The target is a Kazal-like domain-containing protein from Alteromonadaceae, with this sequence: MIKHVVIAFFTLLLMACSQASEPLLKADGVCEEPRPEICTMQYDPVCGEVNGELKEYGNACSACGDPELMSYQEGTCPE

We start from this 87-residue minibinder: GRRERLRETRRRLREKRRQLRRMRIMRMIMARILRMMIRHHREHGGPSHEDIEDLMLLRIMHRIMHIVFDAMIRHLERQIRTLRRML

The two are predicted to dock like this:
């Protein structure tokens, strides 16, 4: 009895997490491991979503240096 | 244009507010169910090792539920703030 309750509970949590939040930005690029450590100063701006907030980066290399960023949209952040 | 962008931002804001409402309702329902189960086990549970382990498991599940839902709700709240700033 309790084992089925536990399984159902974790199944519901996993489903809730997958539904939790759709990103605010489309993913024009994805950050891959290993993360870049040295980047050029070329300005080719991208916008990333970190913790539900938008952050603007000077280029994709710099954006993917942020360990919290998973993907980015090309161009400056909206507004 | 700017008008189209603001309409899209408002649409996304409504969607995120609906998601937040659903998540808060789900948290409330799951929390209430777990609290009822914990109360039931305290009132009707025997002294067996199995009964004690089940009660401990329910208490842990209740704590995990709050941690997970609170994190998801905080994330949605931040996204809503971000969208509001874009208006």
């Amino acid at each position: 009895m309790i084992k089925h309750v536990v399984i159902a509970f974790f199944t519901l949590l996993l489903m809730a997490c997958s539904q939790a939040s759709e990103p605010l930005l489309k993913a024009d690029g994805v950050c891959e491991e290993p993360r870049p450590e040295i980047c050029t100063m070329q300005y080719d701006p991208v916008c990333g979503e970190v913790n539900g907030e938008l952050k603007e980066y000077g280029n994709a290399c710099s954006a993917c240096g942020d360990p919290e960023l998973m993907s980015y949209q090309e161009g400056t952040c909206p507004e | 244009g700017r008008r189209e962008r603001l309409r899209e931002t408002r649409r996304r804001l409504r969607e995120k507010r609906r998601q937040l409402r659903r998540m808060r309702i789900m948290r409330m329902i799951m929390a209430r169910i777990l609290r009822m189960m914990i109360r039931h086990h305290r009132e009707h549970g025997g002294p067996s090792h199995e009964d004690i382990e089940d009660l401990m498991l329910l208490r842990i599940m209740h704590r995990i539920m709050h941690i997970v839902f609170d994190a998801m709700i905080r994330h949605l709240e931040r996204q809503i703030r971000t969208l509001r700033r874009m208006l």

Every structure and binding outcome here is a prediction, with no experiment behind it.

We begin with R12Q, in the binder's first helix. Taken on its own, this substitution is predicted to favor binding. The arginine hydrogen-bonds to the backbone of target L24 and rests against that loop residue, while the glutamine keeps just the hydrogen bond. A shorter, neutral side chain seems sufficient, though the contacts don't explain why it does better. We carry R12Q forward.

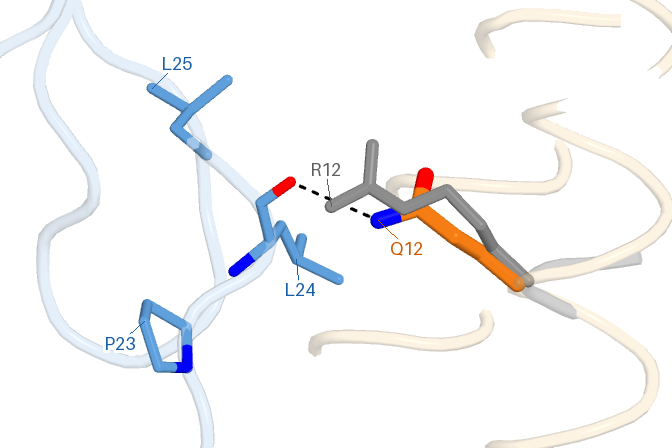
R12Q beside target P23, L24 and L25, with the old side chain in gray, the new one in orange and target residues in blue. The close-ups each come from a single predicted structure, whose polar contacts are dashed; a bond that most other predictions lack is treated as absent in the text.

Next come H75L and Q79F, in the second helix. Introducing them into the binder sharply lowers its predicted affinity. Beforehand, binder H75 touches target N51, and binder Q79 lies against target L24 and G52 while hydrogen-bonding to E49 and the backbone of E22. The variant cannot be placed reliably on the target. Losing those hydrogen bonds is a plausible cause, but this round can't separate the substitutions, and we keep neither.

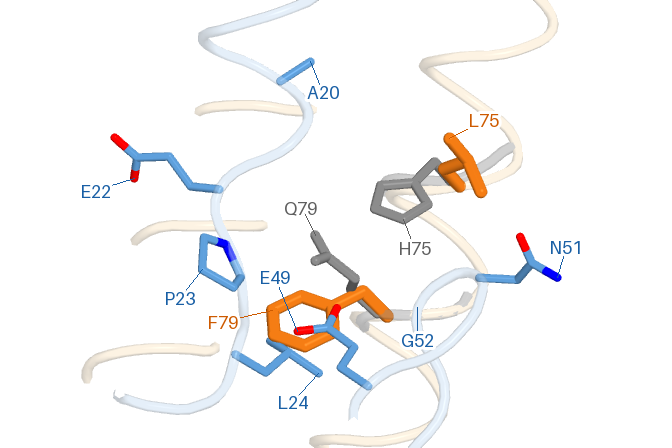
H75L and Q79F laid onto the earlier design's pose, near target E22, L24, E49, N51 and G52.

Further along that helix, we try T82R. All told, this variant is expected to bind far more weakly. The threonine nestles against target L24 and L54 and hydrogen-bonds to the backbone of G52. With arginine there is no dependable binding geometry, perhaps because a long, charged side chain can't fit where a compact one sits. T82 stays.

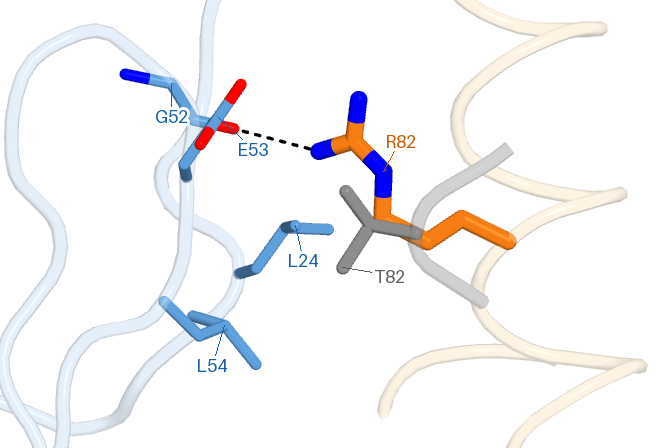
T82R with target L24, G52, E53 and L54.

For E50V with L57M, the predicted change in binding is essentially none. Binder position 50 makes no lasting contact as either residue, and position 57 meets V6 of the target's helix as leucine or methionine, both medium-sized and hydrophobic. Binder M86 picks up a contact with target E79, to no evident benefit. The best design so far stands.

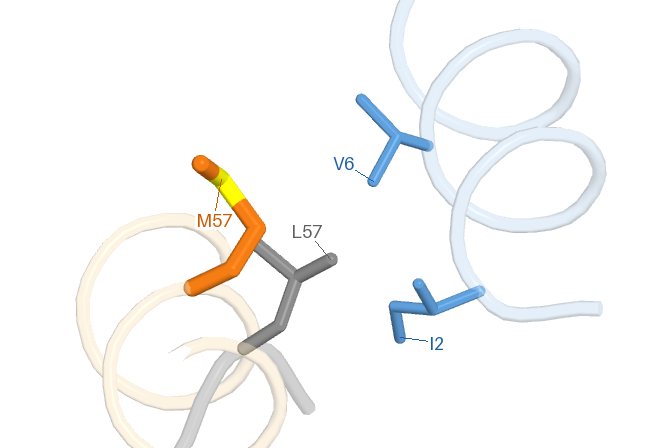
L57M with target I2 and V6.

Now consider M72L and H75F. Taken as a pair, they are predicted to favor binding. Leucine at 72 covers the same target residues as methionine did: A16, C17 and A20. Phenylalanine at 75 keeps the contact with target N51 and extends to G52. The larger ring may cover that loop better, or the less flexible leucine may settle more cheaply against the helix. We can't divide the credit, and both go forward.

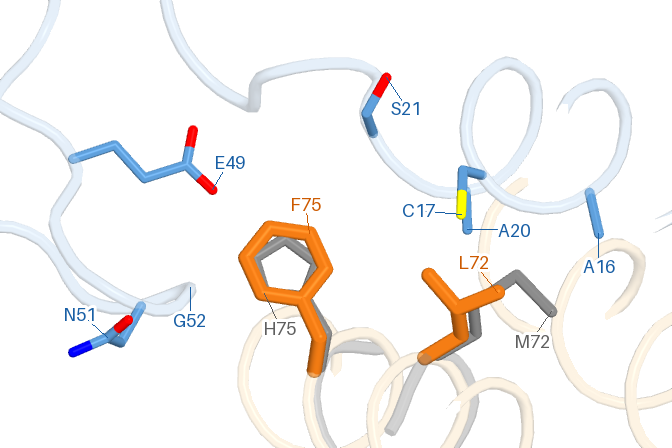
M72L and H75F with target A16, C17, A20, N51 and G52.

Introducing Q19F and F69Y into the best design so far lowers its computed affinity. Binder Q19 gives up a hydrogen bond to target E22, and the phenylalanine leans instead on the target's own Q19 and A20. At binder position 69, tyrosine touches target L13 and A16 just as phenylalanine does. The visible change is at position 19, though either substitution could be responsible. Both are dropped.

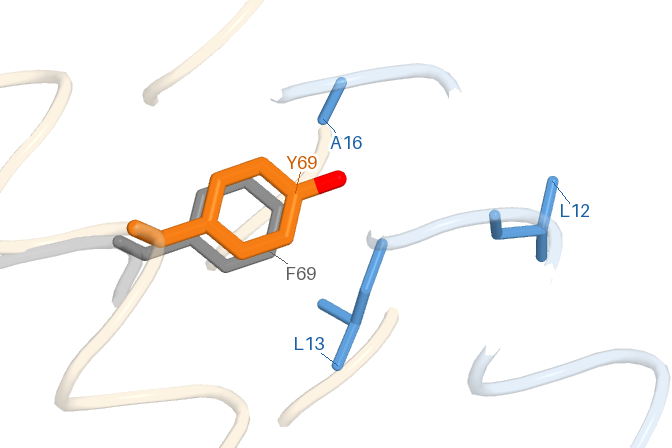
F69Y with target L12, L13 and A16.

The next round pairs M61V with F69L. All told, the modelled variant binds more weakly. Both side chains shrink: position 61 keeps target V6 and F9 but loses V5, and position 69 keeps target L13 but loses A16. Binder M65 also leaves target F9, and binder L72 leaves target A20. New contacts from binder R5, M30 and I33, to target P78, L13 and F9 respectively, apparently don't make up for the second helix's looser hold. We keep M61 and F69.

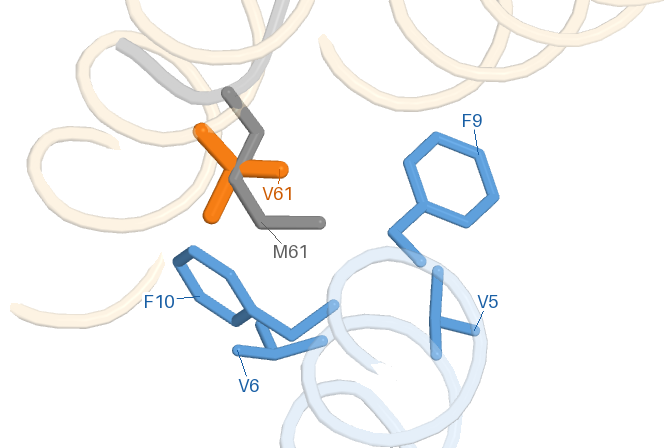
M61V with target V5, V6, F9 and F10.

For L34F with Q79G, the prediction is a large decrease in binding. Binder L34 normally sits against target F9, but the variant's placement is too uncertain to read new contacts. Glycine removes the side chain that bonds to target E22 and E49, and it tends to destabilize helices. That makes it a reasonable suspect, without clearing L34F. Neither is retained.

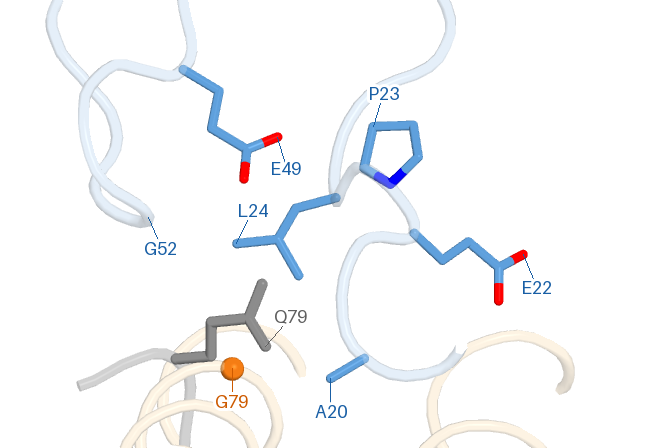
Q79G with target E22, L24, E49 and G52.

We return to F69Y. Taken on its own, it appears neutral for predicted binding. Either ring lies against target L13 and A16, so the added hydroxyl seems tolerated without being useful, and we stay with phenylalanine. This suggests that the earlier loss with Q19F and F69Y comes from Q19F, alone or through the combination.

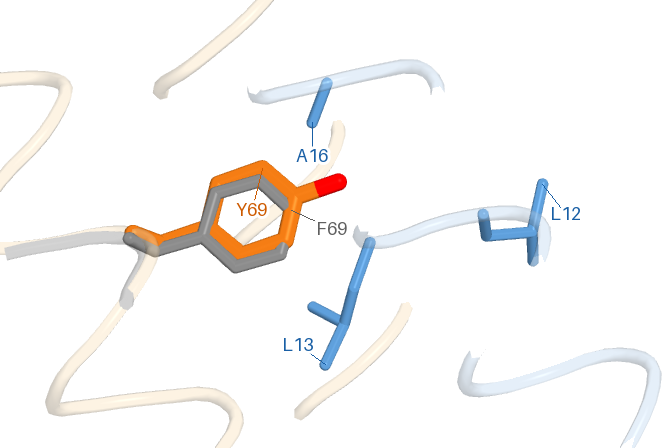
F69Y beside target L12, L13 and A16.

Introducing Q79F alone into the binder greatly lowers its expected affinity, and no reliable complex emerges. Phenylalanine offers hydrophobic surface, but it can't replace glutamine's hydrogen bonds to target E49 and the E22 backbone. Every variant that replaces Q79, whether with a large residue or a tiny one, fares badly, which points to those polar contacts as an anchor. Q79 stays.

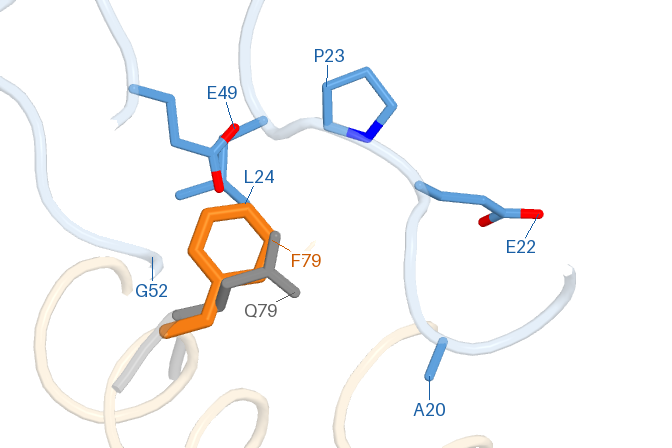
Q79F laid onto the earlier design's pose, near target E22, L24, E49 and G52.

Then we have I60L, in the second helix. All told, this variant is predicted to bind much as before. Neither side chain steadily touches the target, so exchanging these similar hydrophobic residues probably leaves the interface alone. We don't adopt it.

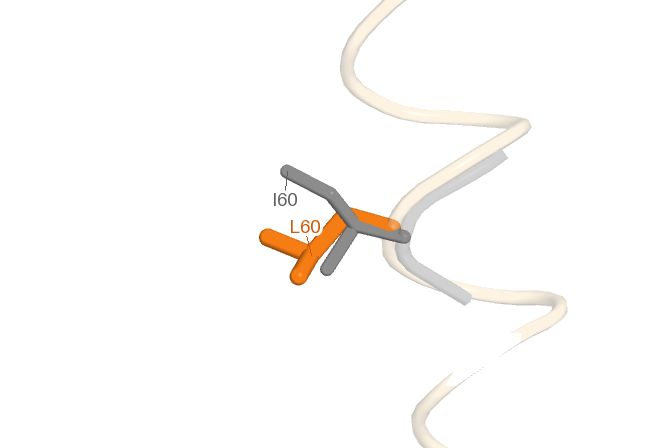
I60L, with no target residue close enough to draw.

For L34W with M61F, the computed change in binding is a decrease. Tryptophan at 34 still meets target F9, while position 61 trades target V5 and V6 for F10 and keeps F9. The whole binder shifts, and its L57 and L58 lose target V6 and I2. Binder Q12 moves its hydrogen bond from the backbone of target L24 to that of P23. Target E22 gains a salt bridge with binder R11, but also a like-charged neighbor in binder E8. The bulky rings together may crowd the space around F9, and we discard both.

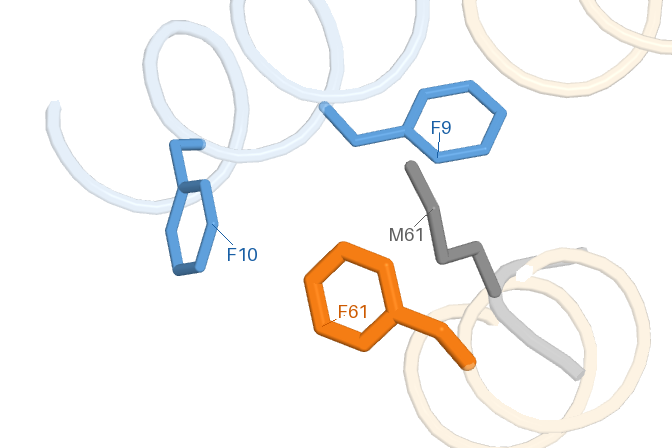
M61F near target F9 and F10, with the old binder laid onto the new pose.

Now we reverse a charge in the first helix with R22E. Taken on its own, it looks binding-neutral in the prediction. Binder position 22 has no persistent target contact with either charge, which probably explains the indifference. The best design so far is unchanged.

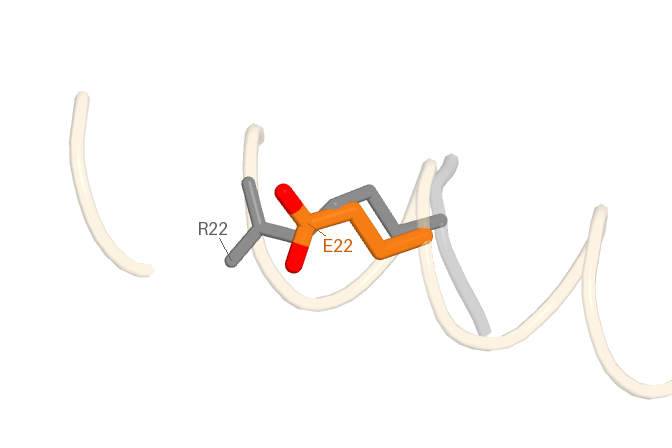
R22E, with no target residue near enough to be shown.

Introducing L76V into the second helix lowers the binder's predicted affinity. Both leucine and valine touch target A20. Nearby, binder M23 moves from target A16 to A20, and binder Q19 gains a hydrogen bond to the backbone of target Q19. These contacts don't clearly explain the loss, though valine's shorter reach and lower preference for helices may matter. We keep L76.

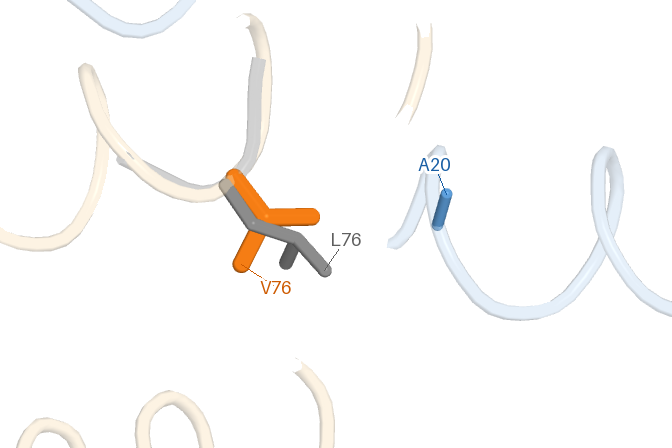
L76V with target A20.

The next round combines Q19M and I64V. All told, this variant is expected to bind more strongly. Binder position 19 exchanges its hydrogen bond to target E22 for packing against target Q19 and A20. Position 64 leaves target F9 and only grazes L13. Binder M23 adds a contact with target A20, and binder F75 with target S21. Recall that phenylalanine at 19 reaches the same residues in a variant that does worse, so flexible methionine may fit where a rigid ring doesn't. Still, neither substitution is tested alone, and both go forward.

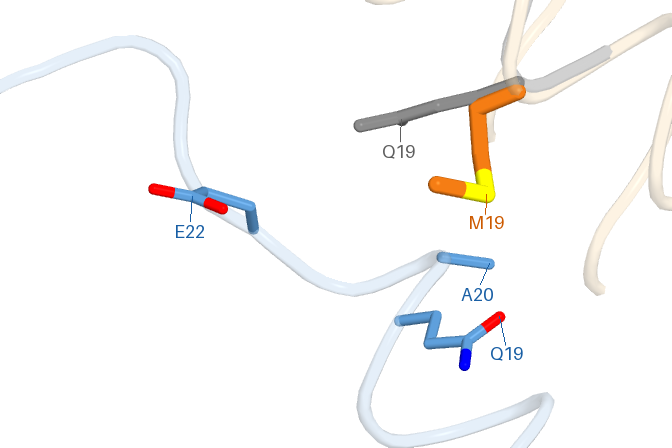
Binder Q19M with target Q19, A20 and E22.

For M23Y, in the first helix, the predicted change in binding is a steep decrease. The methionine lies against target A16 and A20, whereas the tyrosine hydrogen-bonds to the backbone of target A16 and Q19. Binder M19 loses target A20, and binder L72 loses target C17 and A20. The ring seems to disrupt close packing around these small residues, at a cost its hydrogen bonds don't repay. M23 stays.

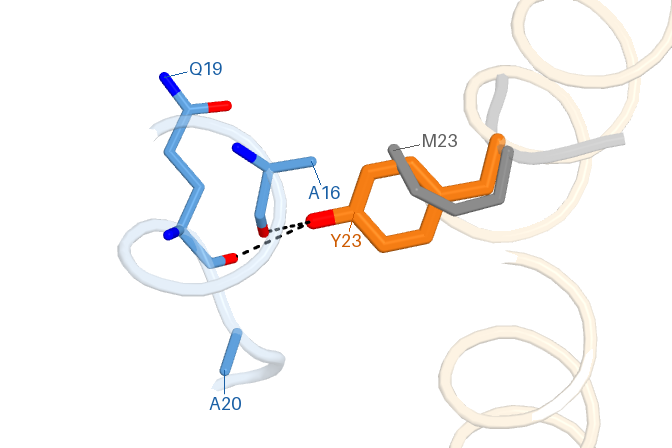
M23Y with target A16, Q19 and A20.

The best design overall carries R12Q, Q19M, I64V, M72L and H75F, and is predicted to bind far better than the start, with a confidently modelled interface. Here is its sequence: GRRERLRETRRQLREKRRMLRRMRIMRMIMARILRMMIRHHREHGGPSHEDIEDLMLLRIMHRVMHIVFDALIRFLERQIRTLRRML

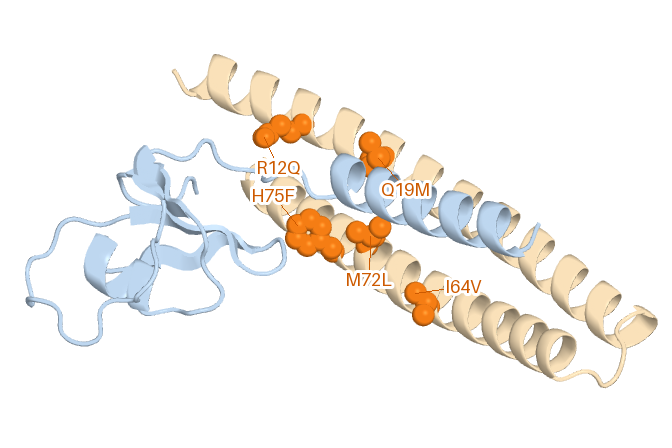
The whole final complex, with the target in pale blue, the binder in pale orange and side chains that differ from the start as orange spheres.

So what does this target want? Along its helix, the predictions favor a well-fitted hydrophobic surface. Binder M30, L34, M61 and M65 gather around target F9, and an aromatic ring at binder position 69 spans target L13 and A16. Around target A16 and A20, they favor methionine at binder positions 19 and 23 and leucine at 72 and 76.

At the target's loops and strands, the predictions favor well-placed hydrogen bonds, above all from binder Q79 and the compact T82. Binder Q12 reaches the backbone of target L24, and binder F75 covers target N51 and G52. Changes tried at binder positions 22, 50 and 60, which lack steady target contacts, offer no evident gain. The predictions argue against giving up Q79, putting arginine at 82, tyrosine at 23 or valine at 76, shrinking 61 and 69 together, or crowding 34 and 61 with large rings.